# Shaping an antibody against an EfeO-type cupredoxin-like domain

A loop phenylalanine, set among acidic side chains and prolines, marked the binding site on the target, an EfeO-type cupredoxin-like domain-containing protein from Azospirillum. The binder was an antibody Fv, numbered sequentially along each chain. All complexes were modelled, and all binding outcomes were predicted from them rather than measured.

Target sequence: MSAAASPTLAGDDPSFIIEFNDGTMSPQRLEVPADTRFELRLVNKGRTPAEFESLPLRKEKVLAPESESFMVIKGLDPGEYPFFDDFHPEAPPAVLVAK

Starting antibody: VH: EVQLQESGPSLVKPSQTLSLTCSVTGDSVTRNYWSWIRKFPGNKLEYMGYIGVLGETSYHPSLKSRISITRDTSKNQYYLQLNSVTTEDTATYYCARFSFDYWGQGTSVTVSS VL: DIVLTQSPATLSVTPGDSVSLSCRASQSIDEKLHWYQQKSHESPRLLIKYASYLMSGIPSRFSGSGSGTDFTLSINSVETEDFGMYFCQQKINGQYTFGGGTKLEIK

Predicted complex (target, then binder):
């Protein structure tokens, strides 16, 4: 009796990474597909809390030190979607670019 | 090292337009979000609105018909314009970086005949 | 619209006392509540983000707790420099509401 195989490639969302490190965010400009559901993986490499916050996306996620999280973003219209780390306001805002 | 400083008139007559300037040093008005807040007599704080990285604005609903926030990137300043003021607009006005980690010193504005 | 209700309006204490300040939201805001201090003749200062995260440089006698609708700012052993106004604030999608404030004053 073979176990039913799960589709390993079908339906997987594209995944993108944003890294936070005690007042830095990388990349500063992240291209994502427009009109497509995708996953953002949020990685805090710093020793202080960080936050992904985007006003146009209406999303925020707090990250404990040295932690990871993720969120799913439902299809975005083409355009720019700034985001910032409210725990480190000295860090310049970065941007998601939906194309 | 970020510093904000409000400037403008301390007295405005009813029905006139209140215009204030926030001068920013140590950061850029195009690289962050910048807000206006006011504190009424009696110590109540009211968030008024912001201007963002792309020049986009968002305003408190109670002010939406009367408020405008703009910026001048060459001077590294942003501005508050509040139309048709009444005595109820008498307050101390603050500019602040959106995270509220840096505030100006505040400027007292009285609306009176 | 979310309304934040702070109580008591005034709290009179002697230095060394421990106190708790209350903030209640009209609907759940999860942990998205922030605390500010404003001393006389100063601009507001951010103390705590997200109900319980103490900002760098803020004394450890300050702490915050709560989630949903009920939030508390605690000051363990009040010092003379702590007297002033305390505001809670929520921010969701660029819309902000401040509570009415609690005045902490010397008895």
């Amino acid at each position: 009796m073979s176990a039913a195989a799960s589709p390993t490639l079908a339906g997987d969302d594209p995944s993108f990474i944003i890294e936070f490190n005690d007042g830095t965010m990388s990349p500063q400009r992240l291209e994502v597909p427009a009109d497509t559901r995708f996953e953002l993986r949020l990685v805090n490499k710093g020793r202080t809390p960080a936050e992904f916050e985007s006003l146009p996306l209406r999303k925020e996620k707090v990250l404990a030190p040295e932690s990871e999280s993720f969120m799913v973003i439902k299809g975005l219209d083409p355009g720019e979607y700034p985001f910032f780390d409210d725990f480190h306001p000295e860090a310049p805002p970065a941007v998601l670019v939906a194309k | 090292e970020v510093q904000l400083q409000e400037s403008g008139p301390s007295l405005v007559k009813p029905s006139q337009t209140l215009s204030l300037t926030c001068s920013v040093t140590g950061d850029s008005v195009t690289r962050n979000y910048w807000s206006w807040i006011r504190k009424f007599p009696g110590n109540k704080l009211e968030y008024m609105g912001y201007i963002g990285v792309l020049g986009e604005t968002s305003y408190h609903p109670s002010l939406k018909s009367r408020i405008s926030i703009t910026r001048d990137t060459s001077k590294n300043q942003y501005y508050l314009q509040l139309n048709s003021v009444t005595t109820e607009d008498t307050a101390t006005y603050y500019c602040a970086r959106f995270s509220f980690d840096y505030w100006g010193q505040g400027t007292s504005v009285t609306v009176s005949s | 619209d979310i309304v934040l209700t702070q109580s008591p309006a005034t709290l009179s204490v002697t230095p060394g006392d421990s106190v708790s300040l209350s903030c209640r939201a009209s609907q759940s805001i999860d942990e998205k509540l922030h605390w500010y201090q404003q001393k006389s003749h100063e601009s507001p200062r951010l103390l705590i983000k997200y109900a319980s995260y103490l900002m760098s440089g803020i004394p450890s006698r300050f702490s915050g707790s709560g989630s949903g609708t009920d939030f508390t700012l605690s000051i363990n052993s009040v010092e003379t420099e702590d007297f002033g106004m305390y505001f809670c604030q929520q921010k969701i999608n660029g819309q902000y509401t401040f509570g009415g404030g609690t005045k902490l004053e010397i008895k």

That phenylalanine, target Phe87, initially lay against light-chain Lys49, Tyr50 and Tyr53, while neighbouring target Asp86 formed salt bridges with light-chain Lys49 and Lys91. The heavy chain covered a largely nonpolar stretch, including target Leu55, Pro82, Phe84, Pro89 and Pro93. Each round was made from, and compared with, the best design so far, called the parent.

## Round 1

Heavy-chain Arg97Phe + light-chain Tyr50Leu was predicted to be very harmful. The tyrosine had hydrogen-bonded to target Glu51 and Glu60, which a leucine side chain cannot do, while the arginine had only grazed target Pro89 and Glu90. The variant could not be placed reliably, leaving the cause unresolved.

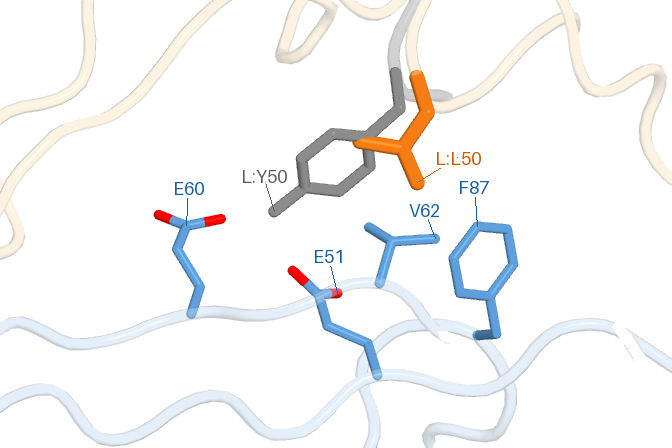
Light-chain Tyr50Leu, laid onto the parent's pose near target Glu51, Glu60, Val62 and Phe87, with the old side chain gray, the new one orange and the target blue. The close-ups each come from a single predicted structure, whose polar contacts are dashed; some don't hold up in repeat predictions, and the text doesn't count them.

## Round 2

Heavy-chain Leu54Trp + Ser99Tyr was predicted to be severely harmful. The leucine had rested against target Glu80 and Pro82, and the serine against target Pro89. Two large rings may have crowded the interface, but no dependable complex emerged to show it.

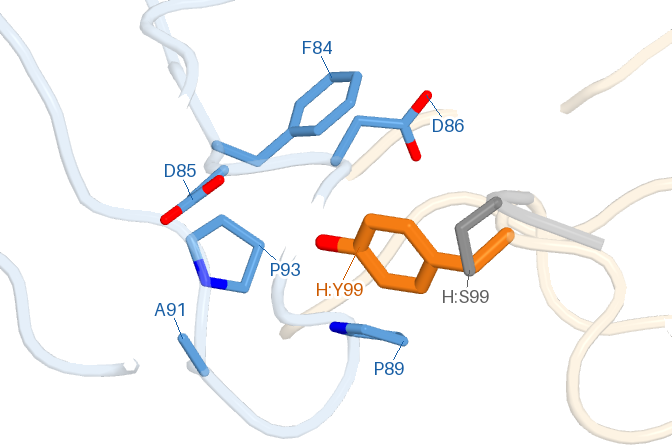
Heavy-chain Ser99Tyr among target Phe84, Asp86 and Pro89.

## Round 3

For heavy-chain Arg97Gly + light-chain Ile92Leu, the predicted effect was very harmful. The arginine had scarcely reached the target, and the isoleucine had no lasting contact. Glycine may have loosened the base of CDR-H3, although the variant's placement was too uncertain to tell.

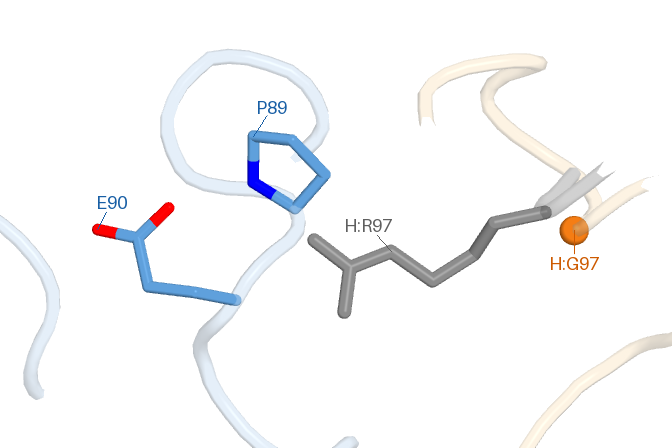
Heavy-chain Arg97Gly beside target Pro89 and Glu90.

## Round 4

Heavy-chain Ser99Arg + light-chain Tyr50Trp was predicted to be harmful. Arginine added a salt bridge to target Asp86 and hydrogen bonds to the target backbone at Asp85 and Pro89. Tryptophan kept the tyrosine's packing but lost its hydrogen bonds to target Glu51 and Glu60. That loss, or the cost of fitting larger side chains, may have outweighed the gains.

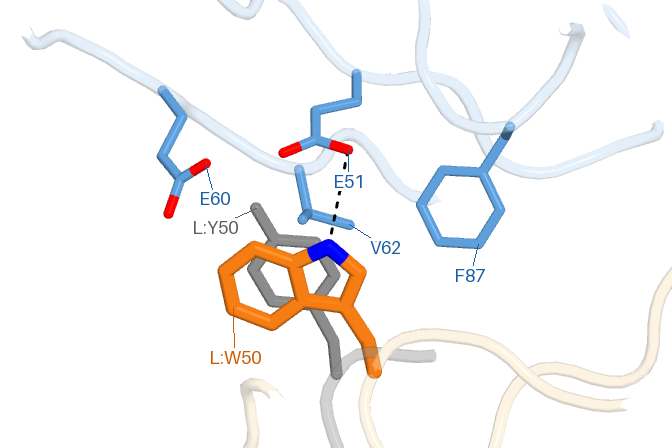
Light-chain Tyr50Trp with target Glu51, Glu60, Val62 and Phe87.

## Round 5

Heavy-chain Val53Ile + light-chain Tyr50Gly was predicted to be harmless but no improvement, so the parent stayed. Isoleucine reached target Pro82 as well as Pro93. Glycine gave up nearly all the tyrosine's contacts, and light-chain Lys91 lost its salt bridge to target Glu53, while the backbone of light-chain Asn93 gained a hydrogen bond to target Glu60. Gains and losses apparently balanced.

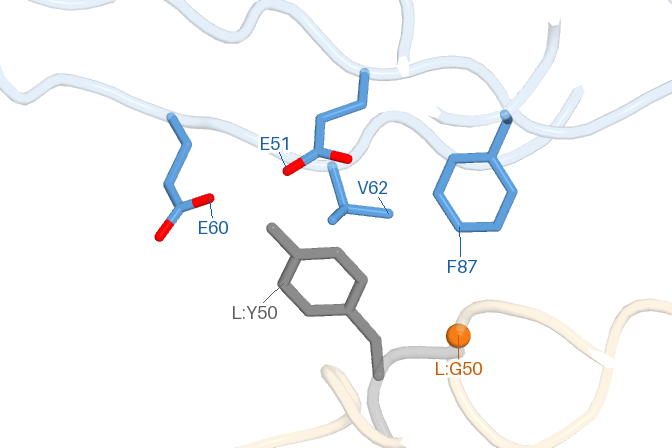
Light-chain Tyr50Gly with target Glu51, Glu60, Val62 and Phe87.

## Round 6

Heavy-chain Val53Ile + light-chain Gly94Gln was predicted to be helpful and became the parent. Isoleucine, one carbon larger than valine, again spanned target Pro82 and Pro93. Where glycine had only brushed target Leu55, glutamine hydrogen-bonded to its backbone. Both contacts plausibly contributed, since neither change was tested alone.

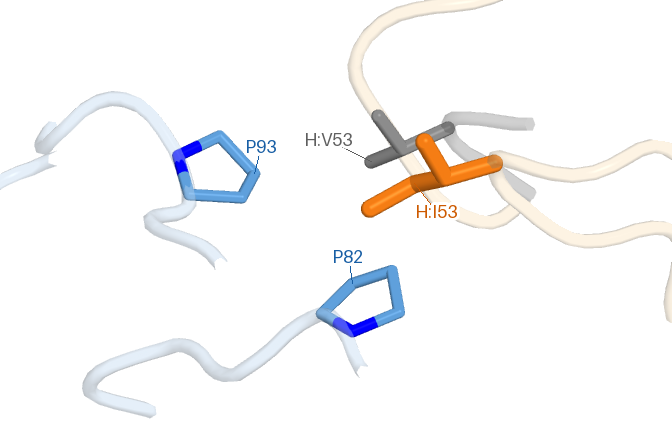
Heavy-chain Val53Ile beside target Pro82 and Pro93.

## Round 7

Heavy-chain Arg31Lys + light-chain Tyr53Arg came out as very harmful in the prediction. The original arginine had lain at the fringe, near target Pro92 and Pro93, whereas the tyrosine had covered target Pro49 and Phe87. A charged group may suit those nonpolar rings poorly, but there was no trustworthy pose to inspect.

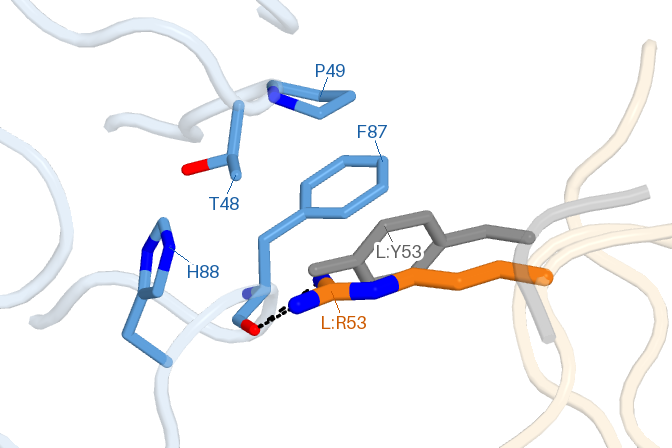
Light-chain Tyr53Arg near target Thr48, Pro49, Phe87 and His88.

## Round 8

Light-chain Ser52Ala + Leu54Ser was predicted to be harmless, with no gain, and was not kept. Neither CDR-L2 position engaged the target consistently before or after, which probably explained the tolerance.

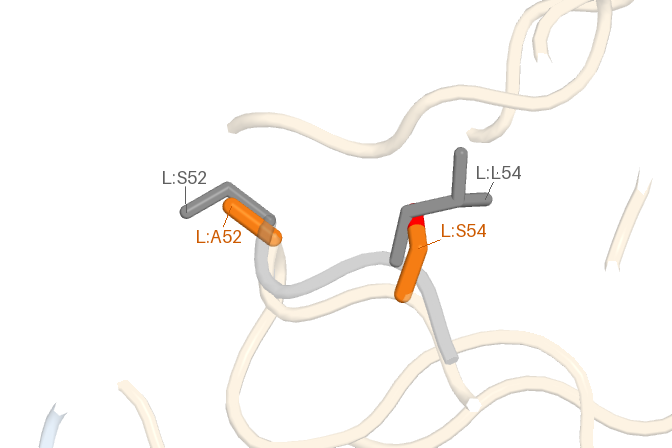
Light-chain Ser52Ala + Leu54Ser, with no target residue close enough to draw.

## Round 9

Heavy-chain Asp101Gly + light-chain Lys49Pro was predicted to be harmful. The framework lysine had held target Asp86 by a salt bridge and a hydrogen bond to its backbone; proline merely leaned on target Phe87. Heavy-chain positions 99 and 101 also lost their packing against target Pro89. A looser grip on this loop was the likely cost, despite a new contact between heavy-chain Asn32 and target Pro93.

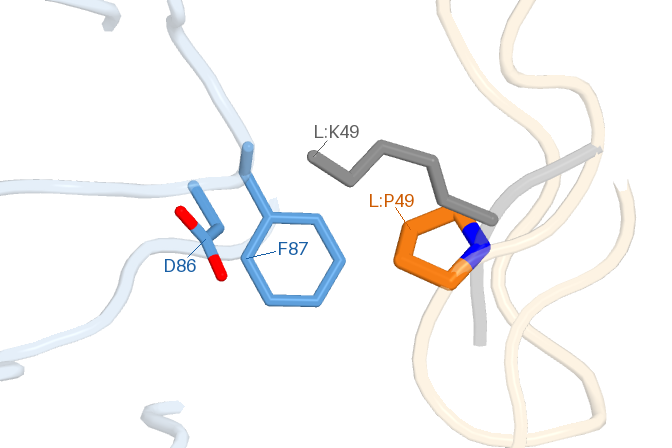
Light-chain Lys49Pro beside target Asp86 and Phe87.

## Round 10

Heavy-chain Phe98Tyr + light-chain Tyr96Ala, predicted to be helpful, was carried forward. The new tyrosine kept the phenylalanine's contact with target Leu55 but not with Phe84, and light-chain Lys32 settled against target Glu60. Light-chain position 96 had no stable target contact in either form. These contacts did not readily explain the gain; removing one ring may have made room between the antibody's own loops.

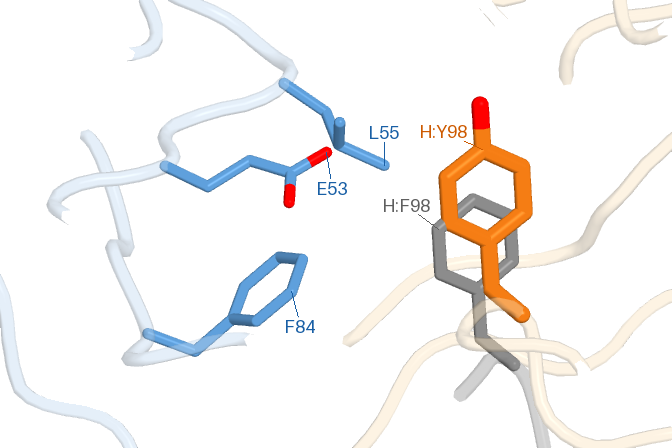
Heavy-chain Phe98Tyr with target Glu53, Leu55 and Phe84.

## Round 11

Heavy-chain Arg97Gln + light-chain Tyr50Trp was predicted to be harmful. Yet glutamine gained a hydrogen bond to the backbone of target Pro89, and tryptophan kept the tyrosine's contacts while adding target Glu60. The contacts therefore left the result unexplained. Losing a positive charge near an acidic surface was one possible cause.

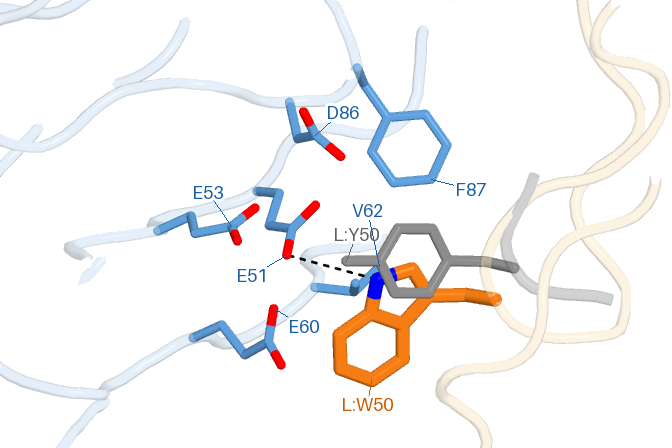
Light-chain Tyr50Trp among target Glu51, Glu60, Val62 and Phe87.

## Round 12

With heavy-chain Leu54Arg + light-chain Tyr53Gly, the predicted effect was severely harmful. Leucine had touched target Pro82, and tyrosine target Pro49 and Phe87. No reliable pose was found, perhaps because nonpolar packing had been disturbed on both chains at once.

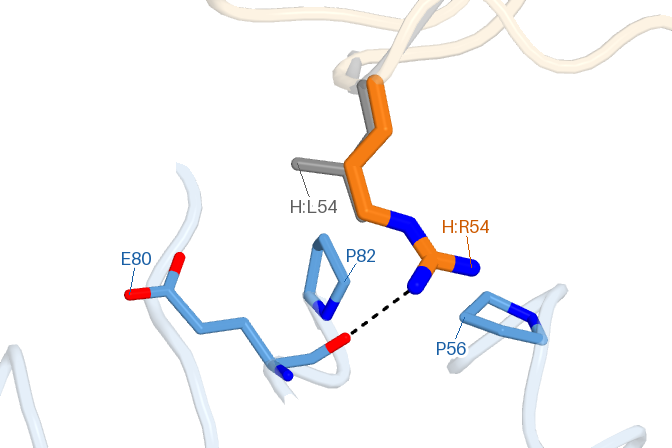
Heavy-chain Leu54Arg near target Pro56, Glu80 and Pro82.

## Round 13

Light-chain Asp30Glu + Gln95Pro was predicted to be harmful. Neither position held a steady contact, but light-chain Gln94 lost its hydrogen bond and packing with target Leu55, and light-chain Lys91 its salt bridge with target Glu53. Proline restricts the backbone, so it may have bent CDR-L3 and displaced its neighbours.

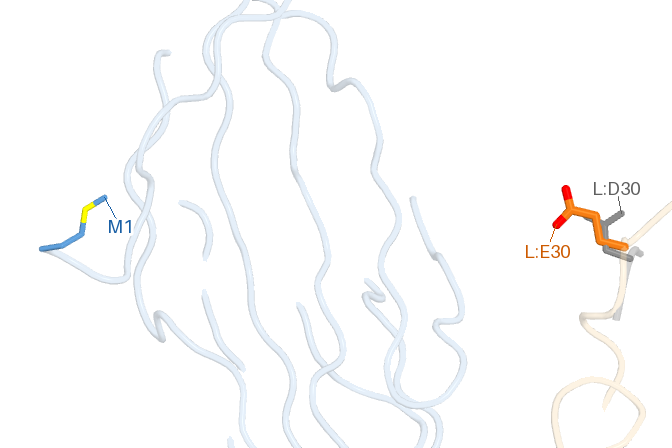
Light-chain Asp30Glu with target Met1.

## Round 14

Heavy-chain Asn32Trp + Leu54Ala was predicted to be harmless, leaving the parent in place. Asparagine had hardly reached target Pro89, whereas tryptophan spread over target Phe84, Pro89 and Pro93. Alanine fell short of target Pro82, so packing won in one place may have been paid for in another.

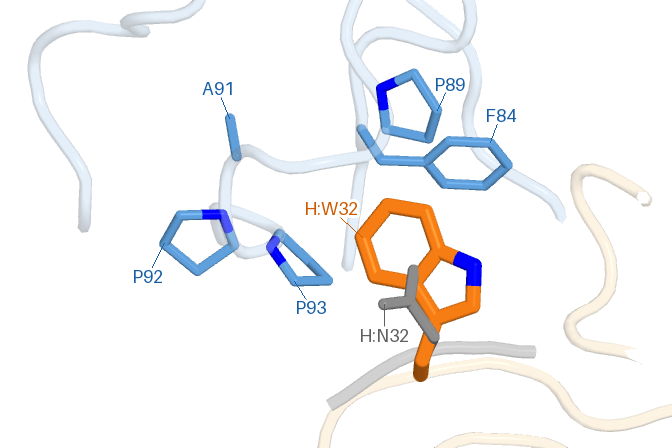
Heavy-chain Asn32Trp among target Phe84, Pro89 and Pro93.

## Round 15

Heavy-chain Ser99Tyr + light-chain Tyr53Gln was harmful, according to the prediction. The new tyrosine and heavy-chain Tyr98 both gained contact with target Phe84. However, glutamine let go of target Pro49, light-chain Tyr50 lost packing against target Glu51 and Val62, and light-chain Lys32 left target Glu60. Added bulk or the missing light-chain ring may have unseated that side of the interface.

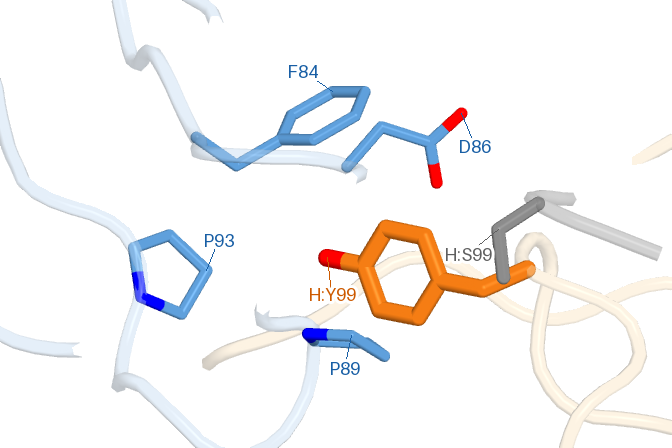
Heavy-chain Ser99Tyr with target Phe84, Asp86, Pro89 and Pro93.

## Round 16

Heavy-chain Asn32Arg + light-chain Tyr50Pro was predicted to be helpful and became the parent. Reaching much farther than asparagine, arginine hydrogen-bonded to the target backbone at Pro89, Glu90 and Ala91 and lay against target Pro93. Its several donor groups probably suited the loop's carbonyl oxygens.

Proline sat against target Pro49 and Phe87, giving up the tyrosine's hydrogen bond to target Glu51, which now formed a salt bridge with light-chain Lys32. Light-chain Tyr53 lost target Phe87, and light-chain Lys91 lost its bridge to target Glu53. The credit could not be divided between the two changes.

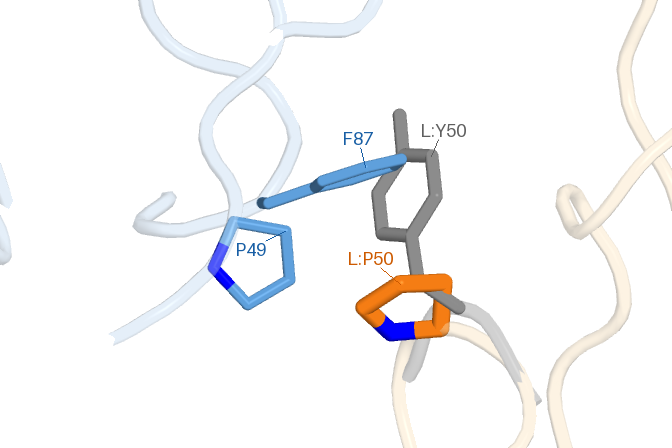
Light-chain Tyr50Pro beside target Pro49 and Phe87, with the old binder laid onto the new pose.

## Round 17

Heavy-chain Arg32Pro + Arg97Trp was predicted to be very harmful and was dropped. In the parent, both arginines had hydrogen-bonded to the target backbone around Pro89. Their replacements offered only packing, and heavy-chain Ser99 also lost a hydrogen bond to target Asp86. Nonpolar contact apparently could not replace this polar network.

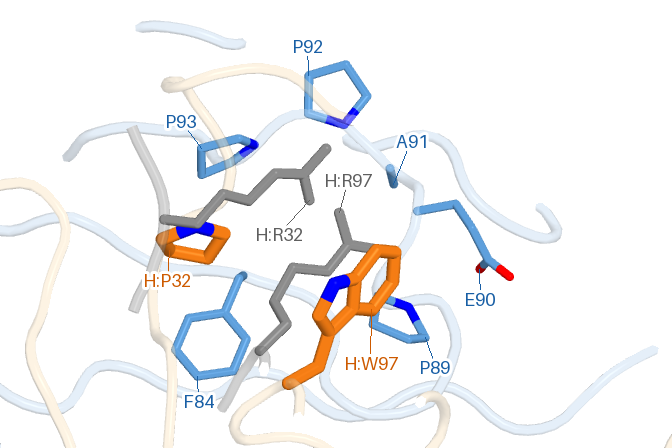
Heavy-chain Arg32Pro + Arg97Trp near target Pro89, Glu90, Ala91 and Pro93.

## The resulting design

The best design came from round 16 and was predicted to bind far better than the start, with a confidently modelled interface. It carried heavy-chain Asn32Arg + Val53Ile + Phe98Tyr and light-chain Tyr50Pro + Gly94Gln + Tyr96Ala.

Final antibody: VH: EVQLQESGPSLVKPSQTLSLTCSVTGDSVTRRYWSWIRKFPGNKLEYMGYIGILGETSYHPSLKSRISITRDTSKNQYYLQLNSVTTEDTATYYCARYSFDYWGQGTSVTVSS VL: DIVLTQSPATLSVTPGDSVSLSCRASQSIDEKLHWYQQKSHESPRLLIKPASYLMSGIPSRFSGSGSGTDFTLSINSVETEDFGMYFCQQKINQQATFGGGTKLEIK

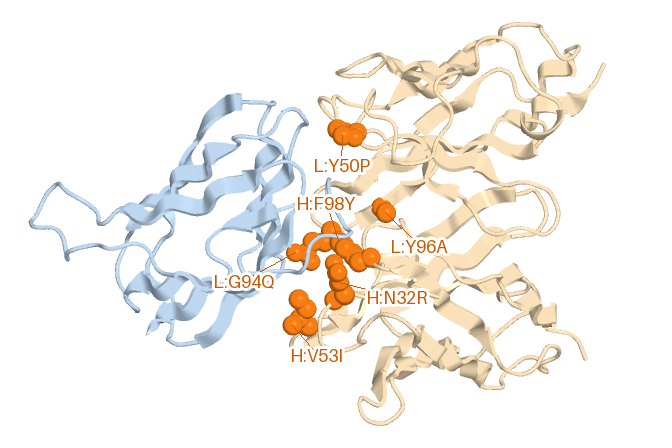
The whole final complex, with the target pale blue, the binder pale orange and side chains that differ from the start as orange spheres.

## What the target wanted from a binder

The predictions favored positive charges and hydrogen-bond donors facing the target's acids and loop backbone. Heavy-chain Arg32 and Arg97 held the backbone around target Pro89. Light-chain Lys49 and Lys91, with heavy-chain Ser99, met target Asp86, while light-chain Lys32 paired with target Glu51 and Glu60. Light-chain Gln94 reached the backbone of target Leu55.

Over the nonpolar surface, they favored aromatic rings at heavy-chain positions 33 and 98 against target Leu55 and Phe84, aliphatic side chains at heavy-chain 53 and 54 against target Pro82, and light-chain Tyr53 against target Pro49. Light-chain position 50 did not need an aromatic ring, since compact proline served beside target Phe87.

Because changes came in pairs, the warnings remained inferences. The predictions disfavored every variant that replaced heavy-chain Arg97 or light-chain Tyr53, enlarged heavy-chain Ser99, or put proline at heavy-chain 32 or light-chain 49 or 95.